A helical minibinder against a CT398-like coiled coil hairpin

The starting design is a 70-residue minibinder that lays two helices against a helical surface of the CT398-like coiled coil hairpin domain-containing protein from Bacteria division WOR-3.

Target sequence: MKQTFEHLKTLQETDTDLKTLRARMEEIPGRIERLKHEAEQAKTNLSKTHQAIIDHKKQYKLAEVELKSAEEKVSSYSVQLYSAKTNEQYKAFLKEIENQKKLKMKVEDRMIMLMEEAEALEHSRQTAEKESARLETDTARKVKSLEAEKEELEQVTAERESQRAELAKLLPSNIIKLYERIRKNKNGLAVVTATNNRCNGCLNPIPPQRMLEIERQNRIYTCEACGRILVPDQD

Starting design: SREEARAARVLAMRIARRALEYSEERRDRVRARGDSDDDDDEEAALTEFIPRIERLLRKYEEEERAADAQ

A model of the two together, with the target as the first chain:
Amino acid sequence: MKQTFEHLKTLQETDTDLKTLRARMEEIPGRIERLKHEAEQAKTNLSKTHQAIIDHKKQYKLAEVELKSAEEKVSSYSVQLYSAKTNEQYKAFLKEIENQKKLKMKVEDRMIMLMEEAEALEHSRQTAEKESARLETDTARKVKSLEAEKEELEQVTAERESQRAELAKLLPSNIIKLYERIRKNKNGLAVVTATNNRCNGCLNPIPPQRMLEIERQNRIYTCEACGRILVPDQD
Amino acid sequence: SREEARAARVLAMRIARRALEYSEERRDRVRARGDSDDDDDEEAALTEFIPRIERLLRKYEEEERAADAQ
Repeated sequence: MKQTFEHLKTLQETDTDLKTLRARMEEIPGRIERLKHEAEQAKTNLSKTHQAIIDHKKQYKLAEVELKSAEEKVSSYSVQLYSAKTNEQYKAFLKEIENQKKLKMKVEDRMIMLMEEAEALEHSRQTAEKESARLETDTARKVKSLEAEKEELEQVTAERESQRAELAKLLPSNIIKLYERIRKNKNGLAVVTATNNRCNGCLNPIPPQRMLEIERQNRIYTCEACGRILVPDQD
Repeated sequence: SREEARAARVLAMRIARRALEYSEERRDRVRARGDSDDDDDEEAALTEFIPRIERLLRKYEEEERAADAQ
């Protein structure tokens, strides 16, 4: 009878350890996916900086075309100015030259702004490239470490499962069935100590007479409130 | 291409030099006139703008020297 209680205590400890091991393994895929997602976001951000530079180059090219058009018009009207036959024609060409020179200056000012923006965009690209490269390296290293941890946990878990299978053989079938039913229904904790006149599984009180009976270890007692198997806290 | 990159840099230097020359001449005229709140605002804007143009021009000139050294 004392051997049965020792086997139950060891079985509970084994199942508690297995629960911890399985929880650790279960978390690893999620941690890996979060790391990969972060690295992929950095790659996406880098791709966005490349696209911004492409779009900006298109804006600069359009401004170049507009500048060239304004310069050609100034040149063309300047030639026509000397062919003017009336004062009205002469003044019209002068006004159009003035209009085109004002446009040219506006385009040049915009091109200066575009040049400054290109510098800012290149700085953003460089920053995004460095961040993407850093995360790619760090993620690869961390994923490899997590995969190695998972493999180790799988080996340790398999070993403890084998040990559990041998322990279960040492218990009468009716007792293992009781244990398993409680374990499933009570979040993995089927065997608990009774101390200070209470169940350490649910904390409900245990009458003093029942505490004396539990301490004799001559049969299996369960908590009247939660149903867990009670073992005395002894050395 | 290398030829396209050089052409773009030459254009950028031409624009920056022209903008610098124009902005300096405009600032000098505004300072000489100095008659209104609009003139004071324009002078302040030009005083901020000119160093930005100078920095861009220096950048492109350095890139041109580096390209010629190769």

The target offers a nonpolar patch, Met111, Ile112 and Met115, bordered by glutamates. The binder covers it with Ala12, Ile15 and Ala19 from its first helix and Phe49, Leu56 and Tyr60 from its second. Around the edge, binder arginines pair with target Glu71, Glu108, Glu116 and Glu119.

All structures and outcomes here come from computation, not from measurement. Each step alters the parent sequence, the best design so far, and only changes that improve on it are carried forward.

1. The first change is valine 10 to glutamine, at a first-helix position with no steady target contact. It is predicted to be beneficial and is kept. Gln10 makes no steady contact either, although binder Ile53 now rests against target Ile112. Any effect is probably indirect.

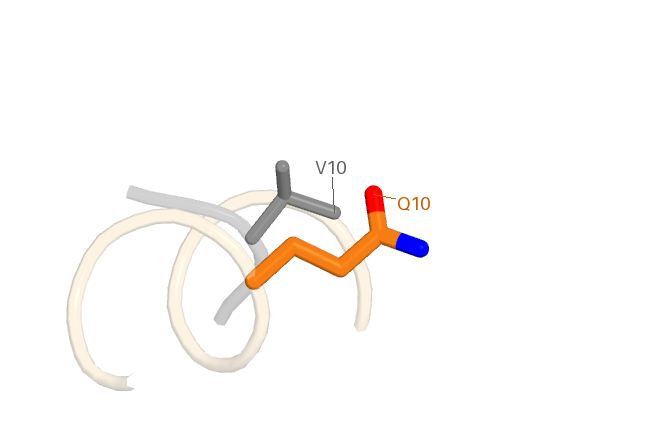
Valine 10 to glutamine, with the old side chain gray and the new one orange; target residues, blue in other close-ups, are too distant to appear. Throughout, dashed lines are the polar contacts of just the one model drawn; the text follows the consensus of the predictions, so the two can differ.

2. Arginine 52 to glutamine and arginine 55 to histidine replace second-helix residues that form salt bridges with target Glu116 and Glu119, respectively. The modelled interface deteriorates sharply, and the binder cannot be placed reliably. Weaker engagement of the acidic edge is a plausible cause, but this step cannot separate the two changes.

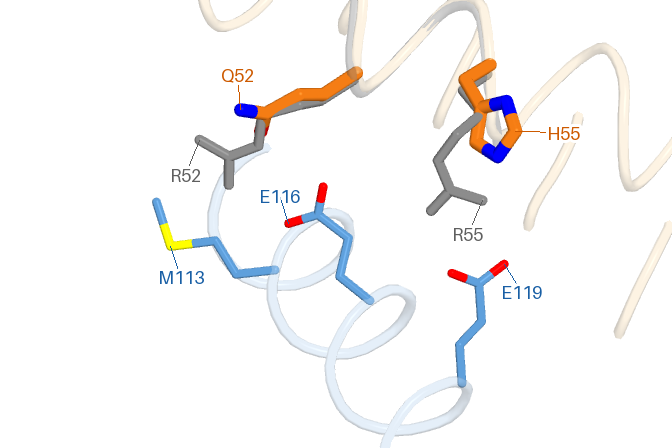
Arginine 52 to glutamine and arginine 55 to histidine, overlaid on the parent pose beside target Met113, Glu116 and Glu119.

3. Lysine 59 to methionine alters a second-helix residue that lies against target Glu119 and pairs with its charge. The change is predicted to be neutral. Met59 keeps the packing without the salt bridge, suggesting that a long, flexible chain is sufficient here.

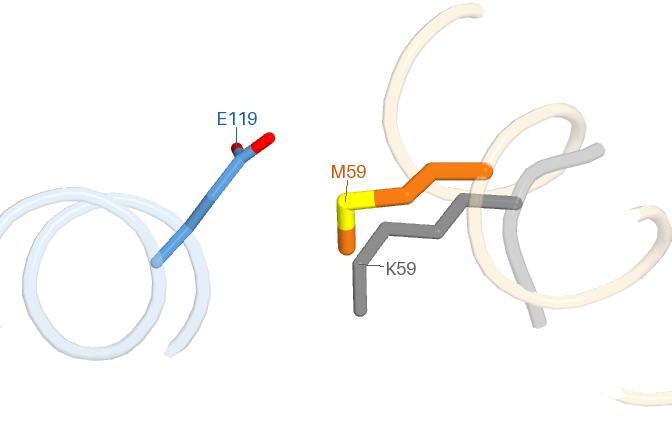
Lysine 59 to methionine, beside target Glu119.

4. Isoleucine 15 to valine shortens a central first-helix residue that touches target Leu67, Glu108, Met111 and Met115. This is expected to enhance affinity greatly, and it enters the parent sequence. Val15 gives up Leu67 and retains the others. The smaller branched side chain may let the helices settle together more comfortably, though the contacts alone do not explain so large a gain.

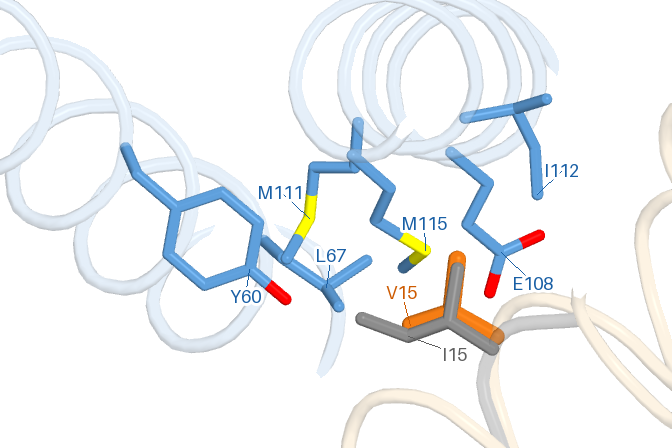
Isoleucine 15 to valine, among target Leu67, Glu108, Met111, Ile112 and Met115.

5. Leucine 56 to phenylalanine enlarges a second-helix residue seated on target Ile112, Met115 and Glu116. The prediction is strongly deleterious, with no dependable arrangement of the complex. The rigid ring probably does not fit the space that leucine fills.

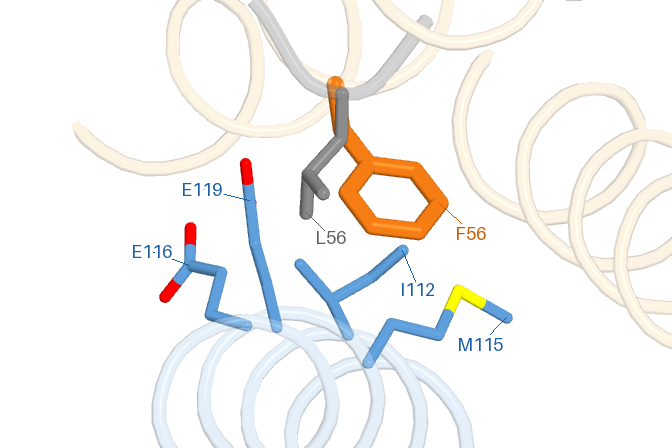
Leucine 56 to phenylalanine, with target Ile112, Met115, Glu116 and Glu119.

6. Alanine 16 to serine accompanies glutamate 61 to glutamine. Binder Ala16 only grazes target Ile112, while Glu61, on the second helix, has no steady partner. The modelled interface fares about the same. Ser16 brushes target Ile112 and Met115 and Gln61 remains free, so both changes seem too peripheral to matter.

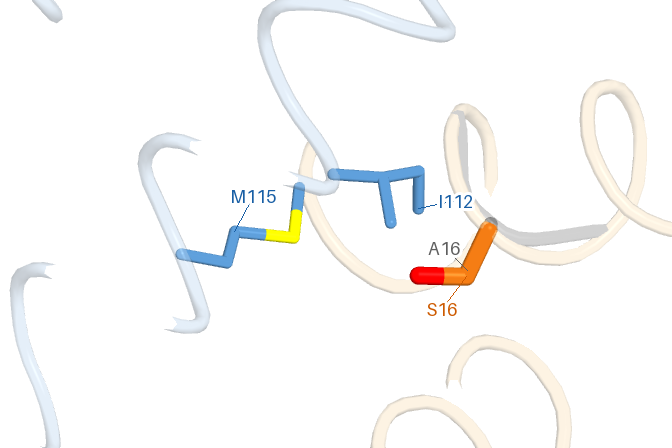
Alanine 16 to serine, near target Ile112 and Met115.

7. This step combines arginine 14 to alanine with arginine 55 to leucine. In the current parent, Arg14 has no steady target contact, whereas Arg55 pairs with target Glu119. Together the changes are expected to reduce affinity. Neither new residue engages the target, and binder Arg18 no longer leans on target Lys104. The lost salt bridge is a likely cause, although lower positive charge overall may contribute.

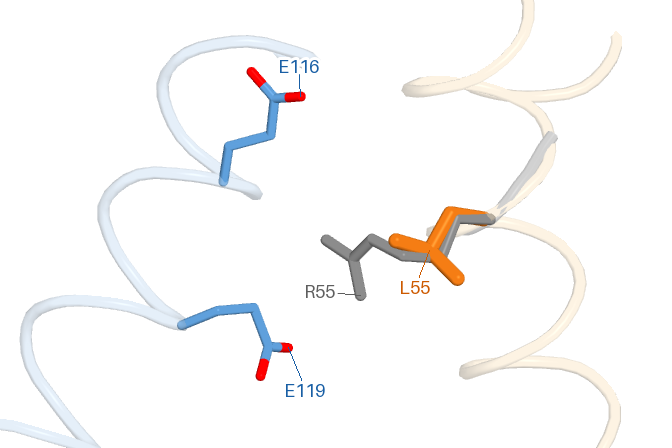
Arginine 55 to leucine, near target Glu116 and Glu119.

8. Arginine 18 to proline and tyrosine 22 to phenylalanine both fall in the first helix. Arg18 forms salt bridges with target Glu71 and Glu108 and lies against the like-charged Lys104; Tyr22 rests on target Met105. The pair is predicted to be highly deleterious, leaving the binder's placement uncertain. Proline, lacking a backbone amide hydrogen, may disrupt the helix, but the missing tyrosine hydroxyl could also matter.

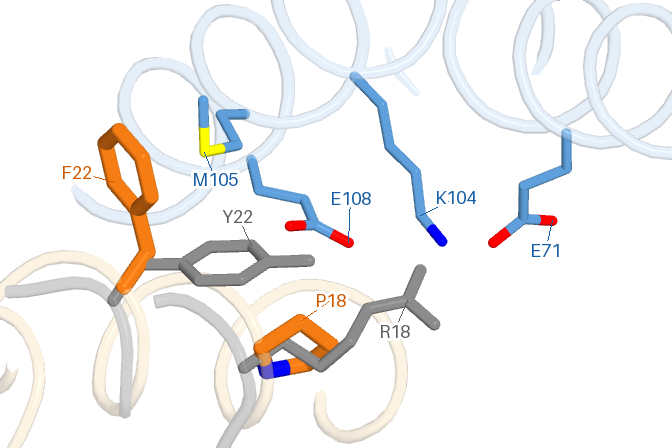
Arginine 18 to proline and tyrosine 22 to phenylalanine, overlaid on the parent pose with target Glu71, Lys104, Met105 and Glu108.

9. Lysine 59 to tyrosine puts a ring in place of the chain that packs and pairs with target Glu119. The modelled interface deteriorates markedly. Tyr59 scarcely reaches Glu119, and binder Arg18 loses its packing against target Lys104 and Glu108. Since methionine is tolerated, shape is a likelier cause than lost charge.

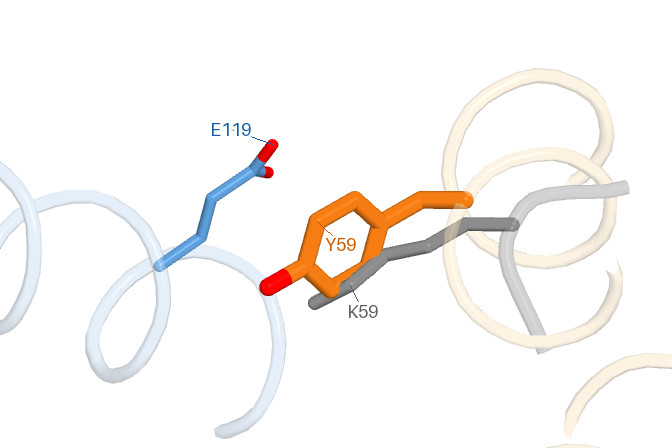
Lysine 59 to tyrosine, beside target Glu119.

10. Alanine 19 to leucine adds bulk where the first helix meets target Ile112. A large loss of affinity is predicted, and no reliable binding mode emerges. The helices probably approach too closely here to admit leucine.

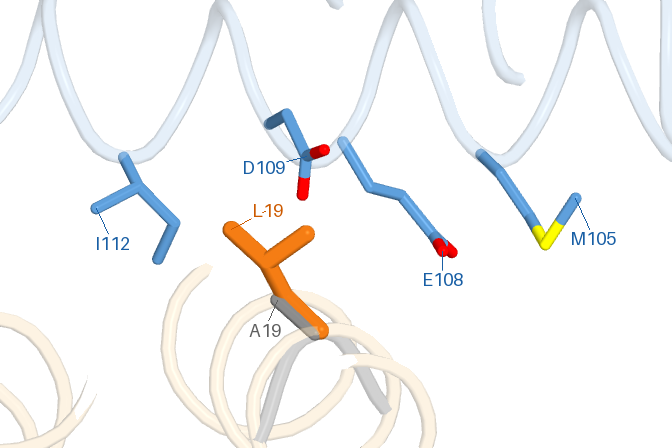
Alanine 19 to leucine, overlaid on the parent pose with target Met105, Glu108, Asp109 and Ile112.

11. Leucine 11 to asparagine introduces a polar group where the first helix touches target Glu64. The computed effect is neutral. Asn11 has no steady partner, which suggests that the leucine contact contributes little.

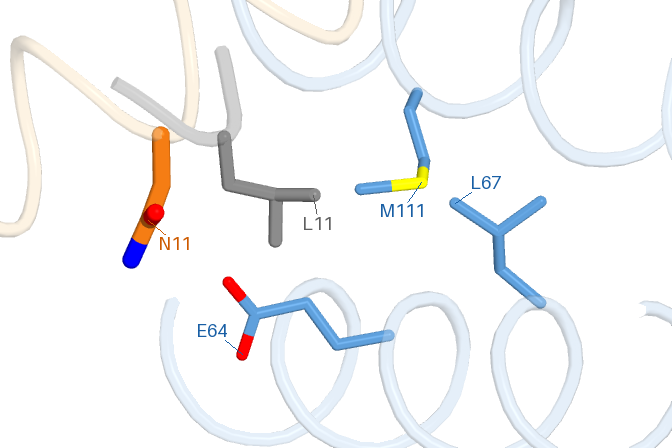
Leucine 11 to asparagine, near target Glu64, Leu67 and Met111.

12. Arginine 52 to isoleucine replaces a residue that both packs and forms a salt bridge with target Glu116. Predicted affinity is essentially unchanged. Ile52 preserves the packing, and binder Arg55 takes up a salt bridge to Glu116, while binder Leu56 loses touch with that glutamate. The neighbouring arginine may compensate for the missing charge.

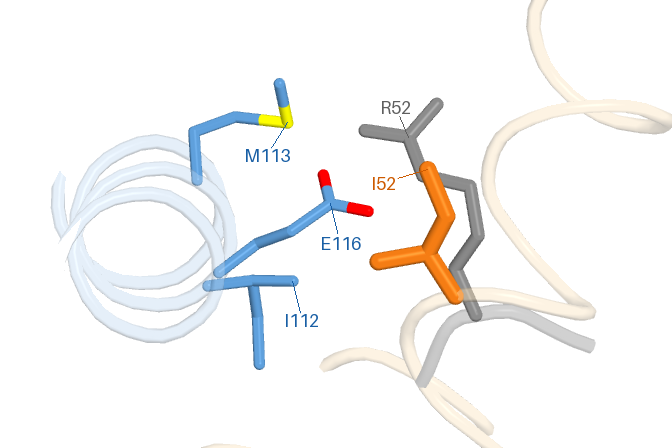
Arginine 52 to isoleucine, with target Ile112, Met113 and Glu116.

13. Arginine 14 to lysine and arginine 18 to lysine both conserve charge. Arg14 lacks a steady partner, while Arg18 bridges target Glu71 and Glu108 beside Lys104. The modelled interface deteriorates severely, and the binder has no well-defined position. Charge alone appears insufficient. Lysine's concentrated charge at position 18 may sit poorly near target Lys104, though neither change is tested alone.

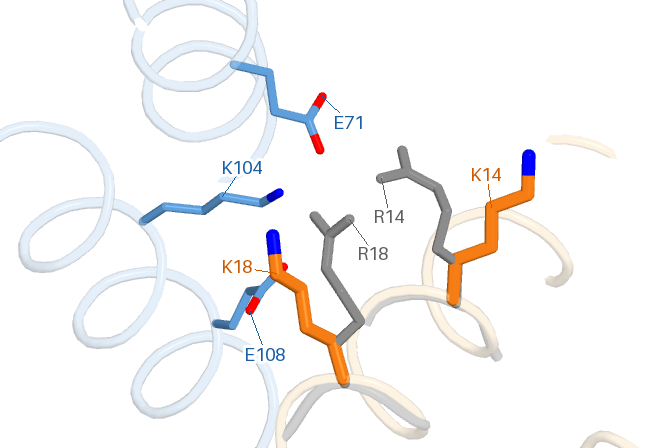
Arginine 14 to lysine and arginine 18 to lysine, overlaid on the parent pose with target Glu71, Lys104 and Glu108.

14. Arginine 52 to glutamine, now by itself, again alters the partner of target Glu116. It is predicted to be strongly deleterious. Gln52 only skims Glu116, and binder Tyr60 loses contact with target Met115. The contrast with isoleucine suggests that this position can spare its salt bridge if packing survives. This change could also suffice to explain step 2.

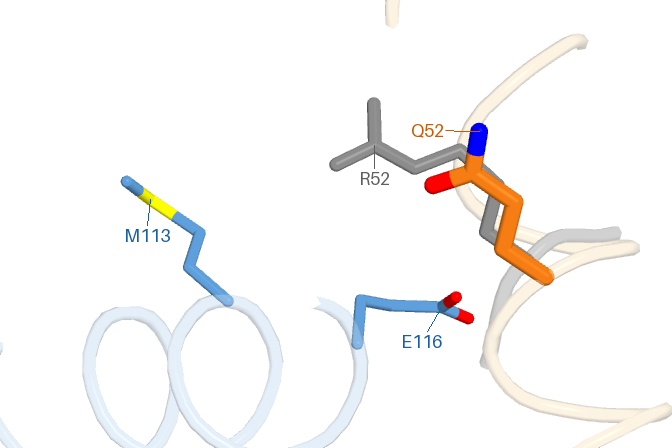
Arginine 52 to glutamine, beside target Met113 and Glu116.

15. Lysine 59 to leucine exchanges the partner of target Glu119 for a branched, nonpolar residue. The change is expected to reduce affinity. Leu59 makes only glancing contact with Glu119, apparently lacking the reach and flexibility of lysine or methionine.

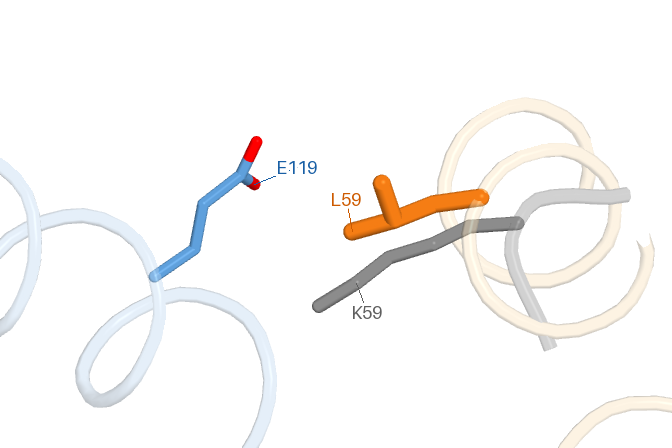
Lysine 59 to leucine, beside target Glu119.

16. Alanine 16 to leucine and lysine 59 to arginine alter a faint contact with target Ile112 and the pairing with target Glu119. The combination is predicted to be neutral. Leu16 packs against target Ile112 and Met115, and Arg59 keeps lysine's interactions. Binder Val15 gains contact with target Ile112, but binder Arg18, Ala19 and Phe49 lose their packing against target Lys104, Ile112 and Asp109, respectively. Gains and losses may cancel.

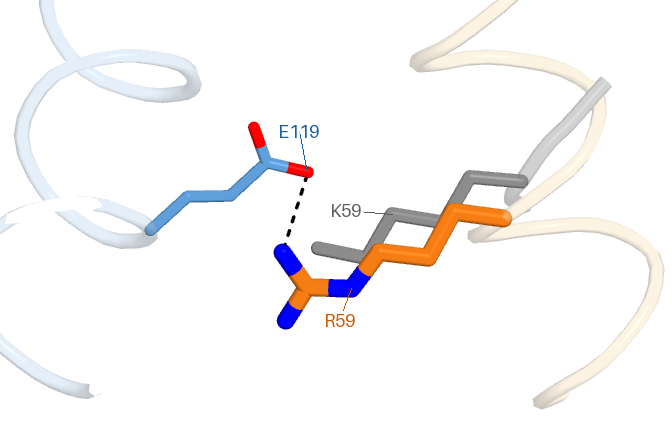
Lysine 59 to arginine, beside target Glu119.

17. Leucine 11 to valine and tyrosine 22 to phenylalanine modify the residues lying on target Glu64 and Met105. Expected affinity falls steeply, and the complex cannot be modelled with confidence. Because position 11 tolerates asparagine and Phe22 also appears in step 8, suspicion falls on the lost hydroxyl. The contacts reveal no role for that group, however, and valine's low helix propensity could contribute.

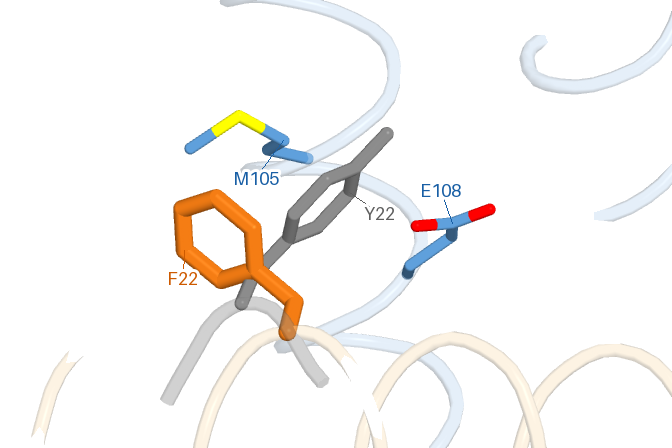
Tyrosine 22 to phenylalanine, near target Met105 and Glu108.

18. Alanine 12 to lysine accompanies arginine 18 to serine in the first helix. Ala12 touches target Met115, and Arg18 pairs with target Glu71 and Glu108 close to Lys104. The modelled interface improves, and both changes are kept. Lys12 retains Met115 and reaches the target's Tyr60, while Ser18 hydrogen-bonds to Glu108. Added packing and relief of repulsion from Lys104 may outweigh the lost salt bridges, but neither change can be credited separately.

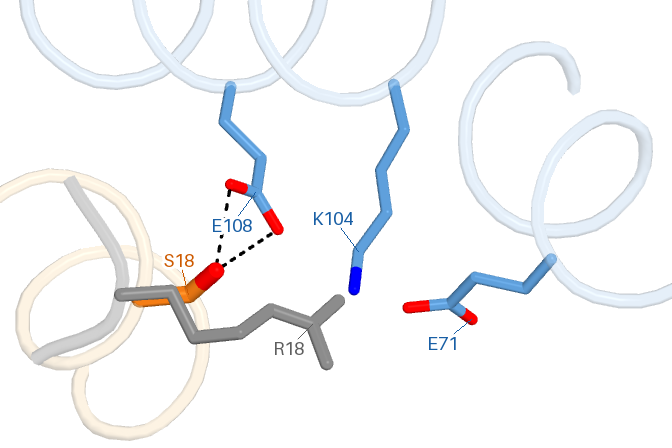
Arginine 18 to serine, with target Glu71, Lys104 and Glu108.

The best design overall comes from step 18 and carries Gln10, Lys12, Val15 and Ser18. Its interface is modelled with confidence and is predicted to be far better than that of the starting design.

Final design: SREEARAARQLKMRVARSALEYSEERRDRVRARGDSDDDDDEEAALTEFIPRIERLLRKYEEEERAADAQ

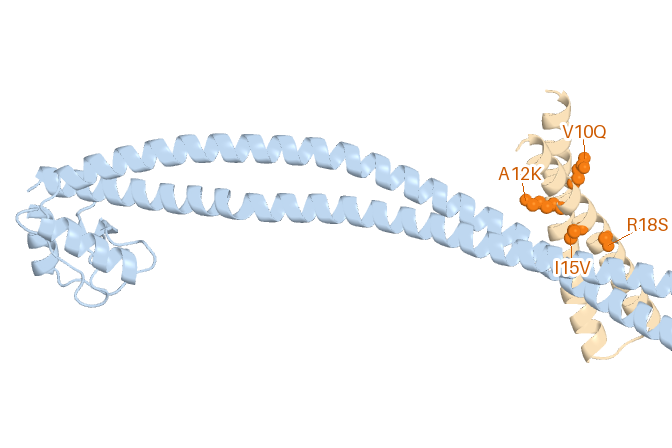
The whole final complex, with the target pale blue, the binder pale orange and the side chains that differ from the start as orange spheres.

For this target, the predictions favor a closely fitted nonpolar centre over Met111, Ile112 and Met115. On the binder, that means valine at 15, alanine at 19 and leucine at 56, supported by Phe49, Ile53 and Tyr60, with Tyr22 retained against target Met105. Lysine at 12 and serine at 18 are favored as a pair.

Around this centre, binder Arg14, Arg26, Arg52 and Arg55 meet target Glu71, Asp109, Glu116 and Glu119, respectively, and binder Lys59 also meets Glu119. Fit seems to matter alongside charge: position 52 accepts arginine or isoleucine, and position 59 prefers a long, flexible chain. The predictions disfavor extra bulk at 15, 19 and 56, glutamine at 52, and leucine or tyrosine at 59. On the weaker evidence of paired changes, they also argue against proline or lysine at 18, phenylalanine at 22 and giving up Arg55.